# Reshaping a minibinder against a bacterial RidA protein

The starting design is a 64-residue helical minibinder that rests its third helix against its target, a bacterial RidA family protein.

Target sequence: MKIEHINPTGLLKPKGYTHVITVEGGKTAYIAGQGAYDTNWNLVGEGDHYDQGKQSFTNLIMALEGVGATLESIVKCTIYVVGPNADTLTAVTNGMGNAAGKRIPPTASTMVGMERLAFDGMLVEIDAVAVVCQCPERSRT

Starting design: QNYREEANNFVKKVKKYIKKKGSKKEFEKLKKEYEELSEKVDGLMNAIIIRLALEEAEREIKSQ

The predicted pose of the binder on its target:
């Protein structure tokens, strides 16, 4: 599996992300948007960008783990936020950082501010594309 | 080098500047700090929050 980060000189200098990521080989995982919902469809952190950033990213991490991936496996990430400004985006980012417990690697990332997400009270949604090495199951022990 | 703490601290510094209605000289210092930090941050969200904070301060100084 070969992954390259490419920032063509004809594009602006990216800050905090990569313009292009190319992947050769591996298994591609397309991960559905994760909102701040528990397993019973309850919204966690109503009215709270920090709590919803934390729960949405926790759910994304669980989806990654379900396919043997990690944060480092992500090549593309889109973050959707209702009511974006410096304060609310800081809250989302701090919640995501708390869920991660470590540095979140830069990817081919997009943040989109929106009037509304699918459900009432939903403030944050995060989707991703990850690539996993197709290694023989447990042959490394 | 995470830089999330540095980004958060910059946002706090800018909010203090706005609250006290800081001078144009103080704004130029913030702008220089922004420029240096923006070259170092990792993670798209950290880059966005420091830029939005600086833009808010810029709107404040222009309204004086």
């Amino acid at each position: 599996m070969k992954i390259e980060h490419i920032n063509p000189t004809g594009l602006l200098k990216p800050k905090g992300y990569t313009h292009v990521i190319t992947v050769e080989g591996g298994k591609t995982a397309y991960i559905a948007g994760q909102g701040a919902y528990d397993t019973n469809w309850n919204l966690v952190g109503e009215g709270d960008h920090y709590d919803q950033g934390k729960q949405s990213f926790t759910n994304l991490i669980m989806a990654l783990e379900g396919v043997g991936a990690t944060l480092e496996s992500i090549v593309k990430c889109t973050i959707y936020v209702v009511g974006p400004n410096a304060d609310t985006l800081t809250a989302v980012t701090n919640g995501m950082g708390n869920a991660a417990g470590k540095r979140i690697p830069p990817t081919a990332s997009t943040m989109v501010g929106m009037e509304r997400l699918a459900f009432d009270g939903m403030l944050v949604e995060i989707d991703a594309v990850a690539v996993v090495c197709q290694c023989p199951e447990r042959s490394r022990t | 080098q995470n830089y999330r703490e540095e980004a958060n601290n910059f946002v706090k510094k800018v909010k203090k500047y706005i609250k006290k209605k800081g001078s144009k000289k103080e704004f130029e210092k913030l702008k220089k700090e922004y420029e240096e930090l923006s070259e170092k941050v990792d993670g798209l969200m950290n880059a966005i929050i420091i830029r939005l904070a600086l833009e808010e301060a810029e709107r404040e100084i222009k309204s004086q």

On that helix, binder L44, M45, I48, I49 and L52 lie across a largely nonpolar surface formed by target strands (I79, S109 to M111) and a target helix (A86 to G97). The binder's first helix makes polar contacts with the same target helix. Its second helix meets the target loop around K15, and binder D42 forms a salt bridge with target R103.

All structures here, and every verdict on whether a mutation helps or harms binding, come from computation rather than measurement. Each step mutates the current lead, the best design so far, and is compared with it.

## Step 1: G43E

What does G43E do in the loop before the binder's third helix? The predicted effect is positive, and the variant becomes the current lead. Glycine makes a backbone hydrogen bond with target G16. Glutamate gives that up, but packs against target I104 and hydrogen-bonds to its backbone, while binder N2 gains contact with target R103. The long side chain probably helps by reaching a target loop that glycine cannot.

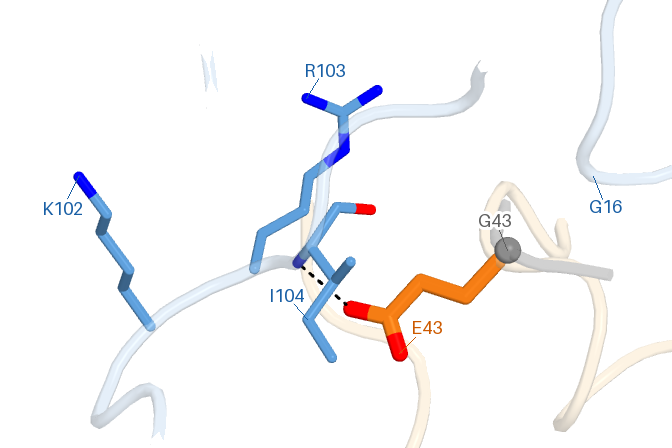
G43E is shown near target G16, R103 and I104, with the old side chain gray, the new one orange and target residues blue, as in all close-ups. Throughout, dashed lines are the polar contacts of just the one model drawn; the description keeps to bonds found in a majority of the models.

## Step 2: I49N

How does I49N fare on the third helix? It ranks far lower, with no reliable docking arrangement, and is dropped. Isoleucine rests against target L89 and T90. Asparagine probably offers too little nonpolar surface there, and burying its amide without hydrogen-bond partners would be costly.

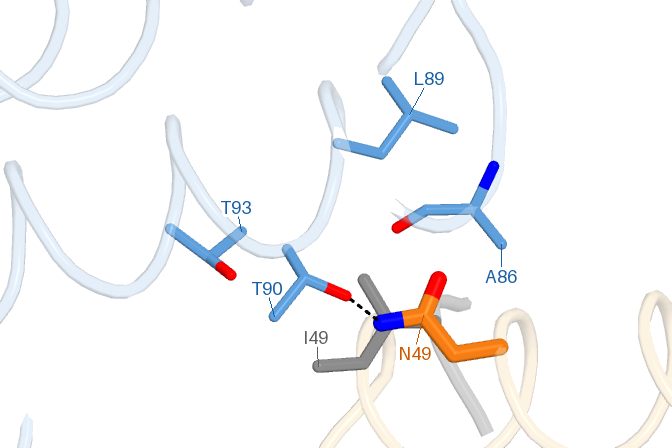
I49N is shown with target A86, L89, T90 and T93.

## Step 3: N2S and L52D

What follows from pairing N2S with L52D? The pair underperforms badly in silico and is discarded. In the current lead, binder N2 touches target R103 and binder L52 covers target N85 and A86, but the variant cannot be placed with confidence. A charge replacing a packed leucine is the likelier culprit, though neither mutation is tested alone.

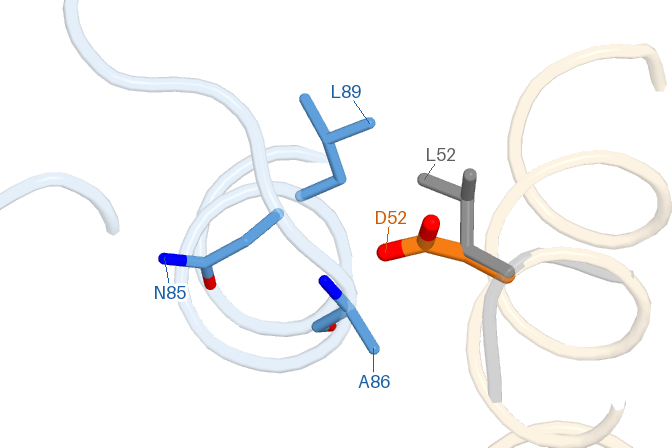
L52D is shown near target N85, A86 and L89, with the variant laid onto the earlier design's pose.

## Step 4: N8S and A47S

Do N8S and A47S alter the ranking? It stays about level, so the current lead stands. Serine at binder position 8 keeps asparagine's hydrogen bond to target N94. At position 47, serine packs against target K15 as alanine does and adds a hydrogen bond to its backbone. An extra bond in the model need not bring a net gain.

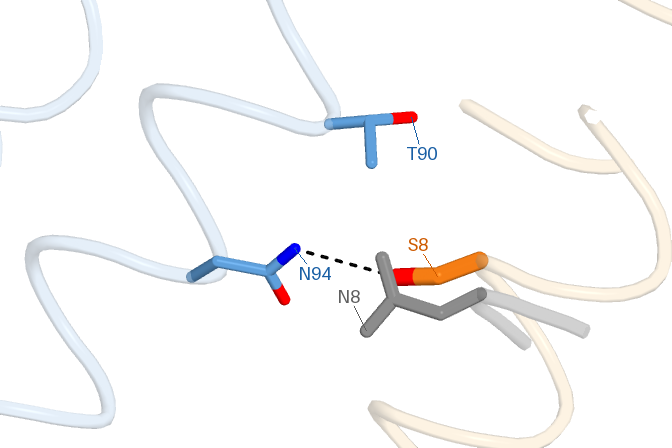
N8S is shown with target T90 and N94.

## Step 5: S38E and M45N

What happens with S38E and M45N together? They are predicted to impair binding severely and are not kept. Binder S38 hydrogen-bonds to target K15, while binder M45 nestles among target side chains including I79 and M111. The variant finds no convincing placement. A short, polar asparagine would fill that hydrophobic hollow poorly, although S38E may contribute.

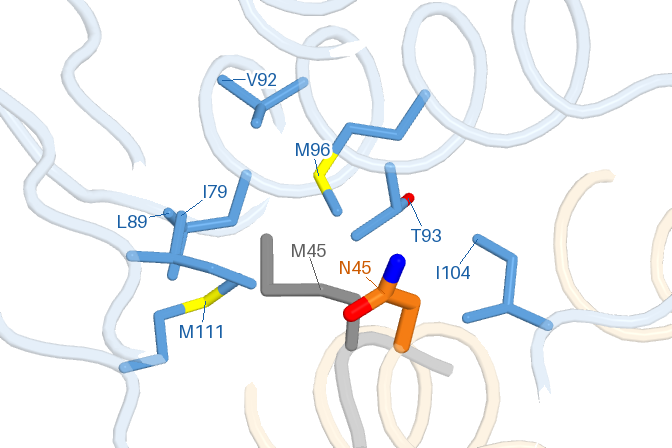
M45N is shown among target I79, L89, V92, T93, M96, I104 and M111.

## Step 6: N2Q and R4K

How do the chemically conservative N2Q and R4K perform? They rank far below the current lead and are set aside. Binder N2 and R4 lie against target R103 and G97 respectively, but after the swap the complex is too uncertain to interpret. Lysine keeps the charge without arginine's broad, flat tip, which may matter, though the two mutations cannot be separated.

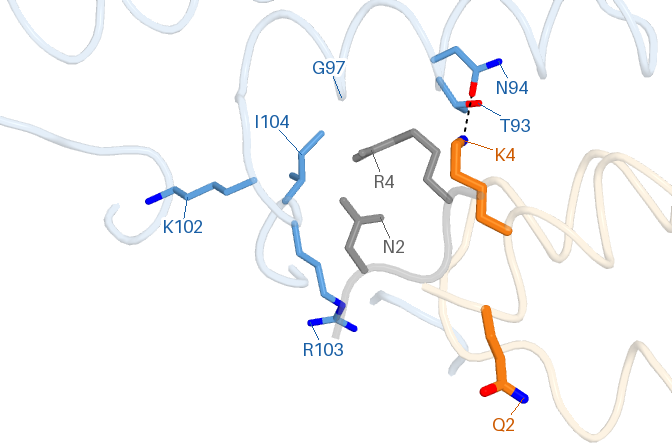
R4K and N2Q are shown near target T93, N94, G97 and R103.

## Step 7: L44F and I49V

What comes of L44F with I49V on the third helix? This variant outperforms the current lead in silico and replaces it. Phenylalanine keeps leucine's backbone hydrogen bond with target G16 and its packing on target Y17, S109 and T110, and also reaches target I79 and M111. Valine retains isoleucine's contacts with target L89 and T90. Fuller filling of the pocket by the ring is a plausible cause, but the gain belongs to the pair.

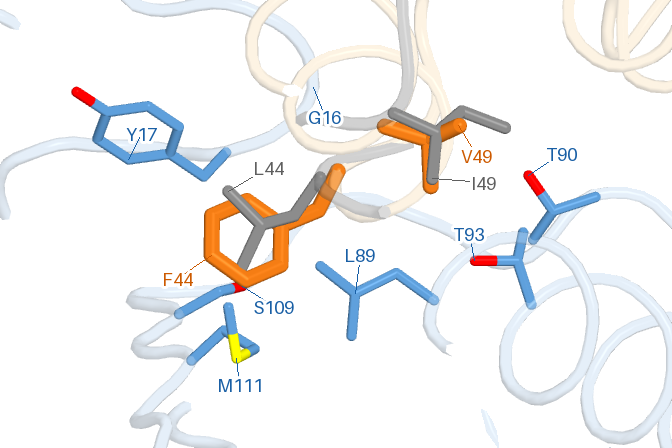
L44F and I49V are shown with target G16, Y17, L89, T90, S109 and M111.

## Step 8: N2D

Does N2D matter near the binder's N-terminus? The predicted effect is neutral, and it is not adopted. Aspartate lies against target R103 just as asparagine does, with no salt bridge despite the opposite charges. This tolerance suggests, without proving, that L52D and R4K drive the losses in steps 3 and 6.

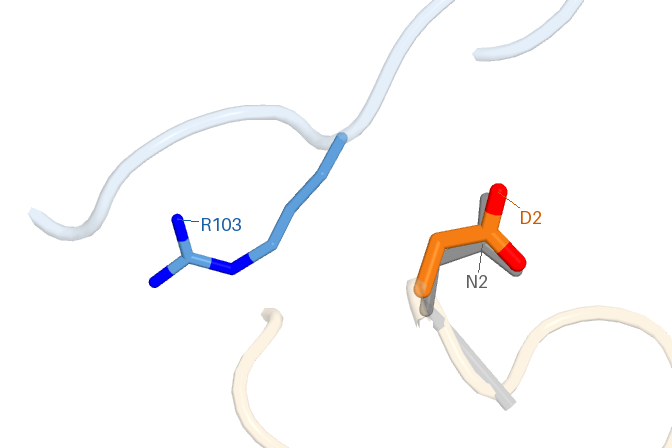
N2D is shown beside target R103.

## Step 9: E56D

What does E56D do further along the third helix? It ranks about the same, leaving the current lead in place. Glutamate packs against target A86 and hydrogen-bonds to its backbone, whereas the shorter aspartate only grazes it. That contact appears dispensable here.

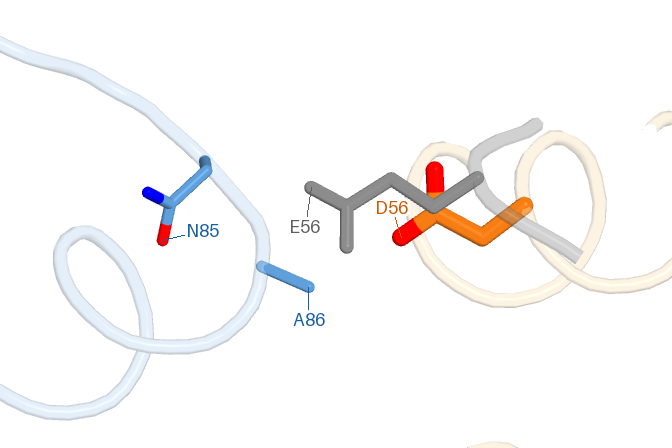
E56D is shown with target N85 and A86.

## Step 10: K15R and E43D

How do the charge-preserving K15R and E43D fare? Their predicted effect is negative, so neither is carried forward. Arginine at binder position 15 keeps lysine's packing and salt bridge with target D87. Aspartate at position 43 loses glutamate's packing on target R103 and I104 and its hydrogen bond to the latter. This suggests that charge alone is insufficient without reach.

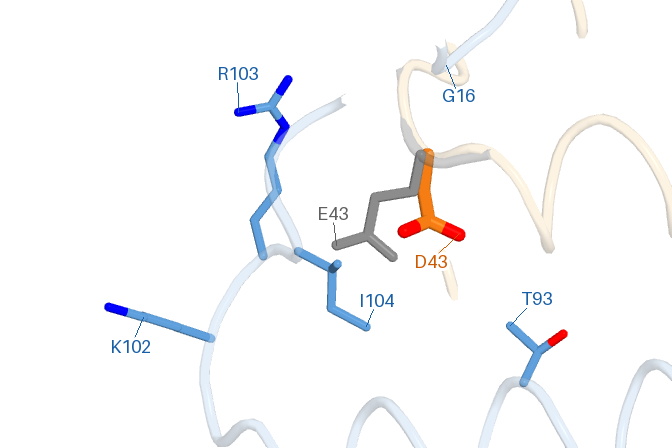
E43D is shown with target G16, T93, R103 and I104.

## Step 11: A53V

What does A53V bring to the third helix? Predicted binding is essentially unchanged, and alanine stays. Valine turns a glancing contact with target A86 into real packing. Meanwhile, binder E43 stops packing on target I104 and binder L52 on target L89, so gains and losses may cancel.

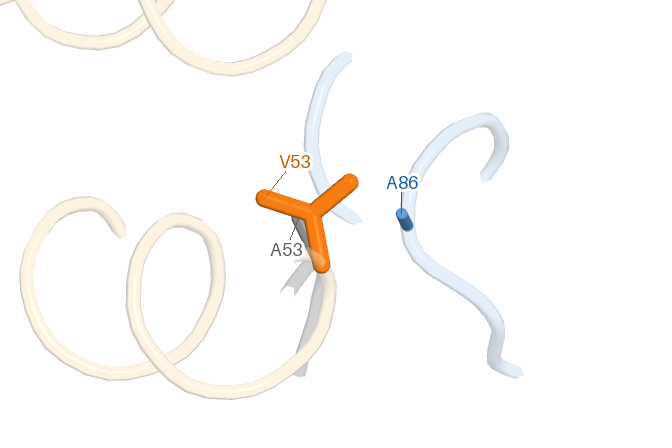
A53V is shown beside target A86.

## Step 12: F44Q and V49W

What results from F44Q with V49W? The variant falls far down the ranking and is rejected, with no trustworthy model of its complex. Glutamine puts a polar group where the binder's ring sits among target Y17, I79 and M111. Tryptophan adds great bulk where valine meets target L89 and T90. Either could disrupt the fit.

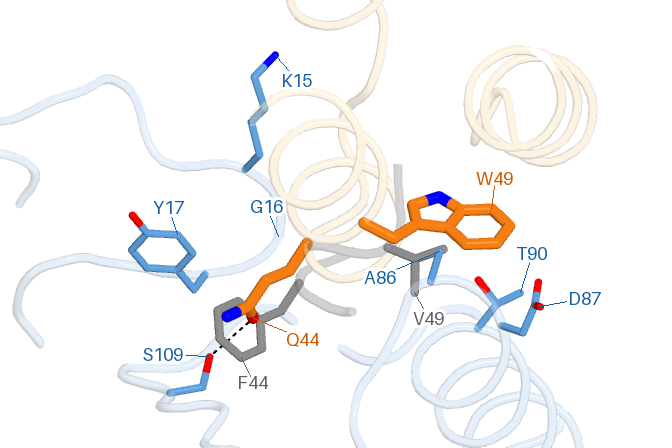
F44Q and V49W are shown near target G16, Y17, A86, T90 and S109.

## Step 13: S38N and N46L

What is the effect of S38N and N46L? They are predicted to improve binding greatly, and both enter the current lead. Binder position 38 keeps its backbone hydrogen bond to target K15, and position 46 only brushes target T93 before and after. Elsewhere, binder R4 gains hydrogen bonds to target T93 and N94, while binder E39 loses its salt bridge with target K15. Leucine may stabilize the third helix, but the local contacts do not explain so large a gain.

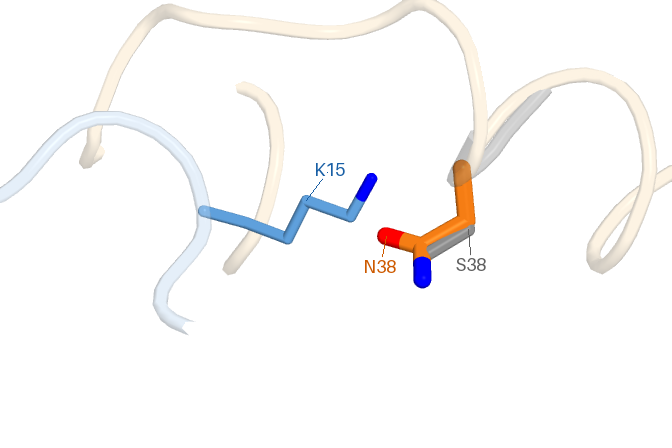
S38N is shown beside target K15.

## Step 14: N38D and E43S

How does the binder respond to N38D and E43S? It underperforms in silico, and the current lead is retained. Aspartate trades the backbone hydrogen bond to target K15 for packing and a salt bridge with it. Serine loses glutamate's hold on target R103 and I104, and binder F44 loses its backbone bond with target G16. These losses seem to outweigh the new charge pair.

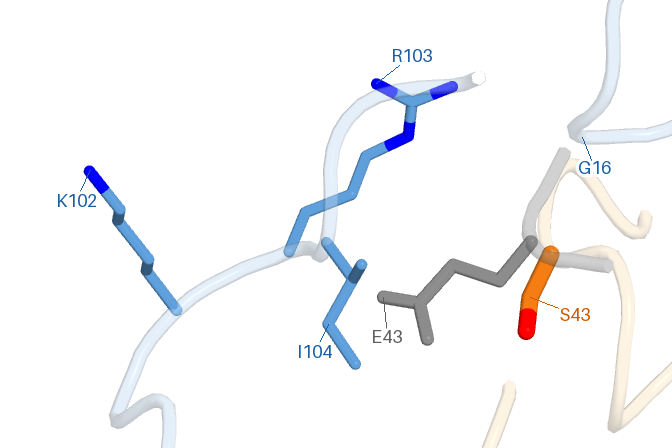
E43S is shown with target G16, K102, R103 and I104.

## Step 15: E5K and E43G

What happens when E5K accompanies E43G? The design ranks lower and is not kept. Binder position 5 has no lasting target contact with either residue. Glycine at position 43 gives up target R103 and I104, and binder F44 again loses its bond with target G16. Since this reverses the mutation isolated in step 1, the missing glutamate is the probable cause.

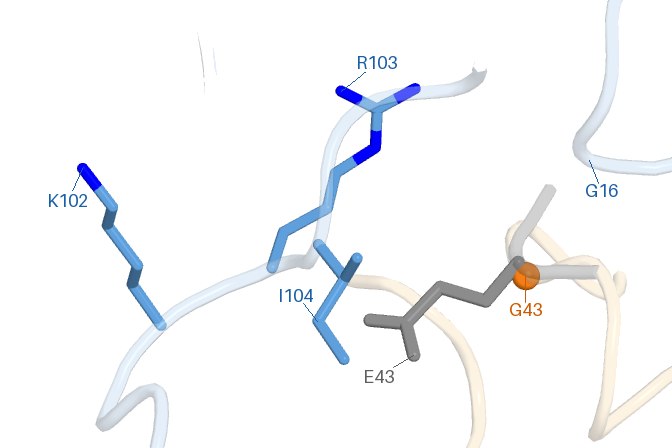
E43G is shown with target G16, K102, R103 and I104.

## Step 16: L52V and E56I

How do L52V and E56I fare on the third helix? They are predicted to impair binding and are left out. Valine keeps leucine's contact with target A86 but misses target N85. Isoleucine loses glutamate's hydrogen bond and scarcely meets target A86. Step 9 tolerates losing that bond, so suspicion falls on the shorter side chain at position 52, though isoleucine may carry its own cost.

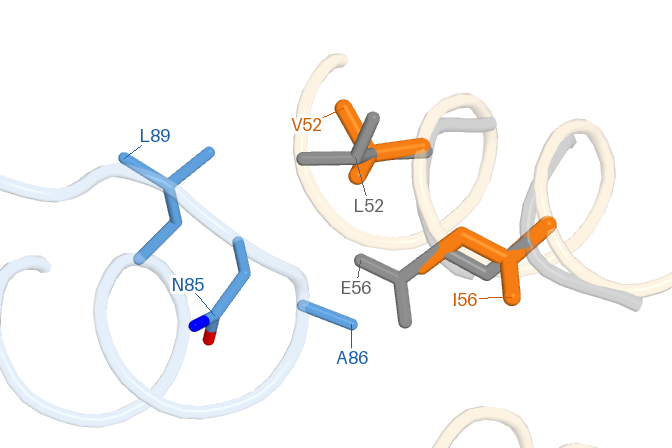
L52V and E56I are shown with target N85, A86 and L89.

## Step 17: I48F and E56H

What do I48F and E56H do together? The predicted effect is strongly negative, and the current lead stands. Phenylalanine adds target L89 to isoleucine's contact with target M111, histidine loses glutamate's hold on target A86, and binder D42 stops packing on target R103. The ring may crowd the interface, but these contacts do not clearly account for the size of the drop.

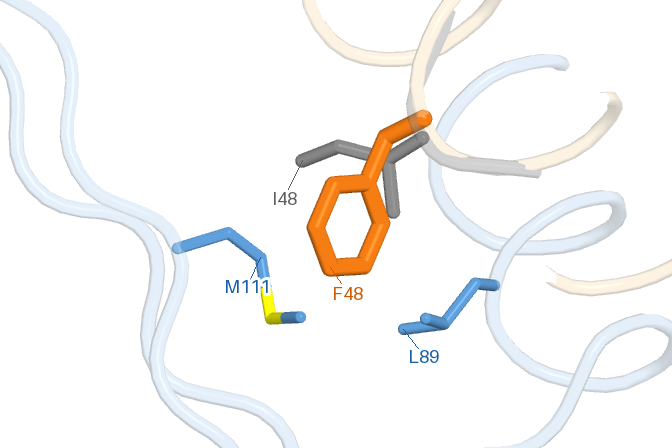
I48F is shown with target L89 and M111.

## The final design

The best design comes from step 13 and carries S38N, G43E, L44F, N46L and I49V. It ranks far above the starting design, and its interface is predicted with confidence.

Final design: QNYREEANNFVKKVKKYIKKKGSKKEFEKLKKEYEELNEKVDEFMLAIVIRLALEEAEREIKSQ

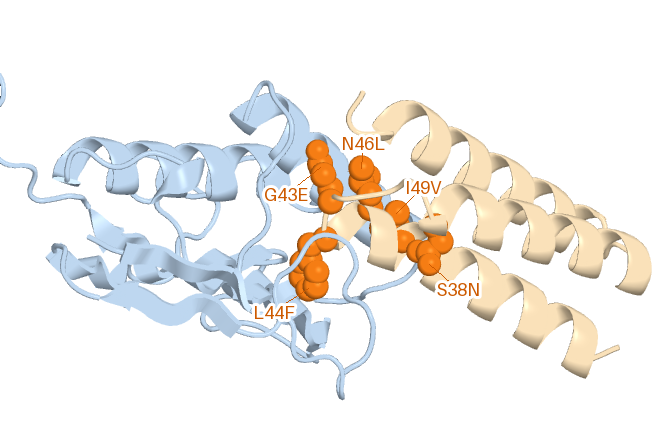
The final complex is shown with the target pale blue, the binder pale orange and the side chains that differ from the start as orange spheres.

## What this target wants from a binder

The predictions favor a hydrophobic core on the binder's third helix. Phenylalanine at 44 and methionine at 45 cover target I79 and M111, isoleucine at 48 meets target M111, valine or isoleucine at 49 meets target L89, and leucine at 52 reaches target N85 and A86.

Around that core, the models favor glutamate at binder position 43, long enough to reach the backbone of target I104. They also favor asparagine at 38 together with leucine at 46, and keeping binder R4 beside target T93 and N94. The salt bridges from binder K15 to target D87 and binder D42 to target R103 persist, though their importance is not isolated. Binder positions 2, 8, 47, 53 and 56 accept some modest changes with no predicted benefit.

The predictions argue against polar or charged residues in the core, most directly at 49, and against shortening the side chain at 43. Large aromatics at 48 or 49 and valine at 52 also look unfavorable, although that evidence comes only from paired mutations.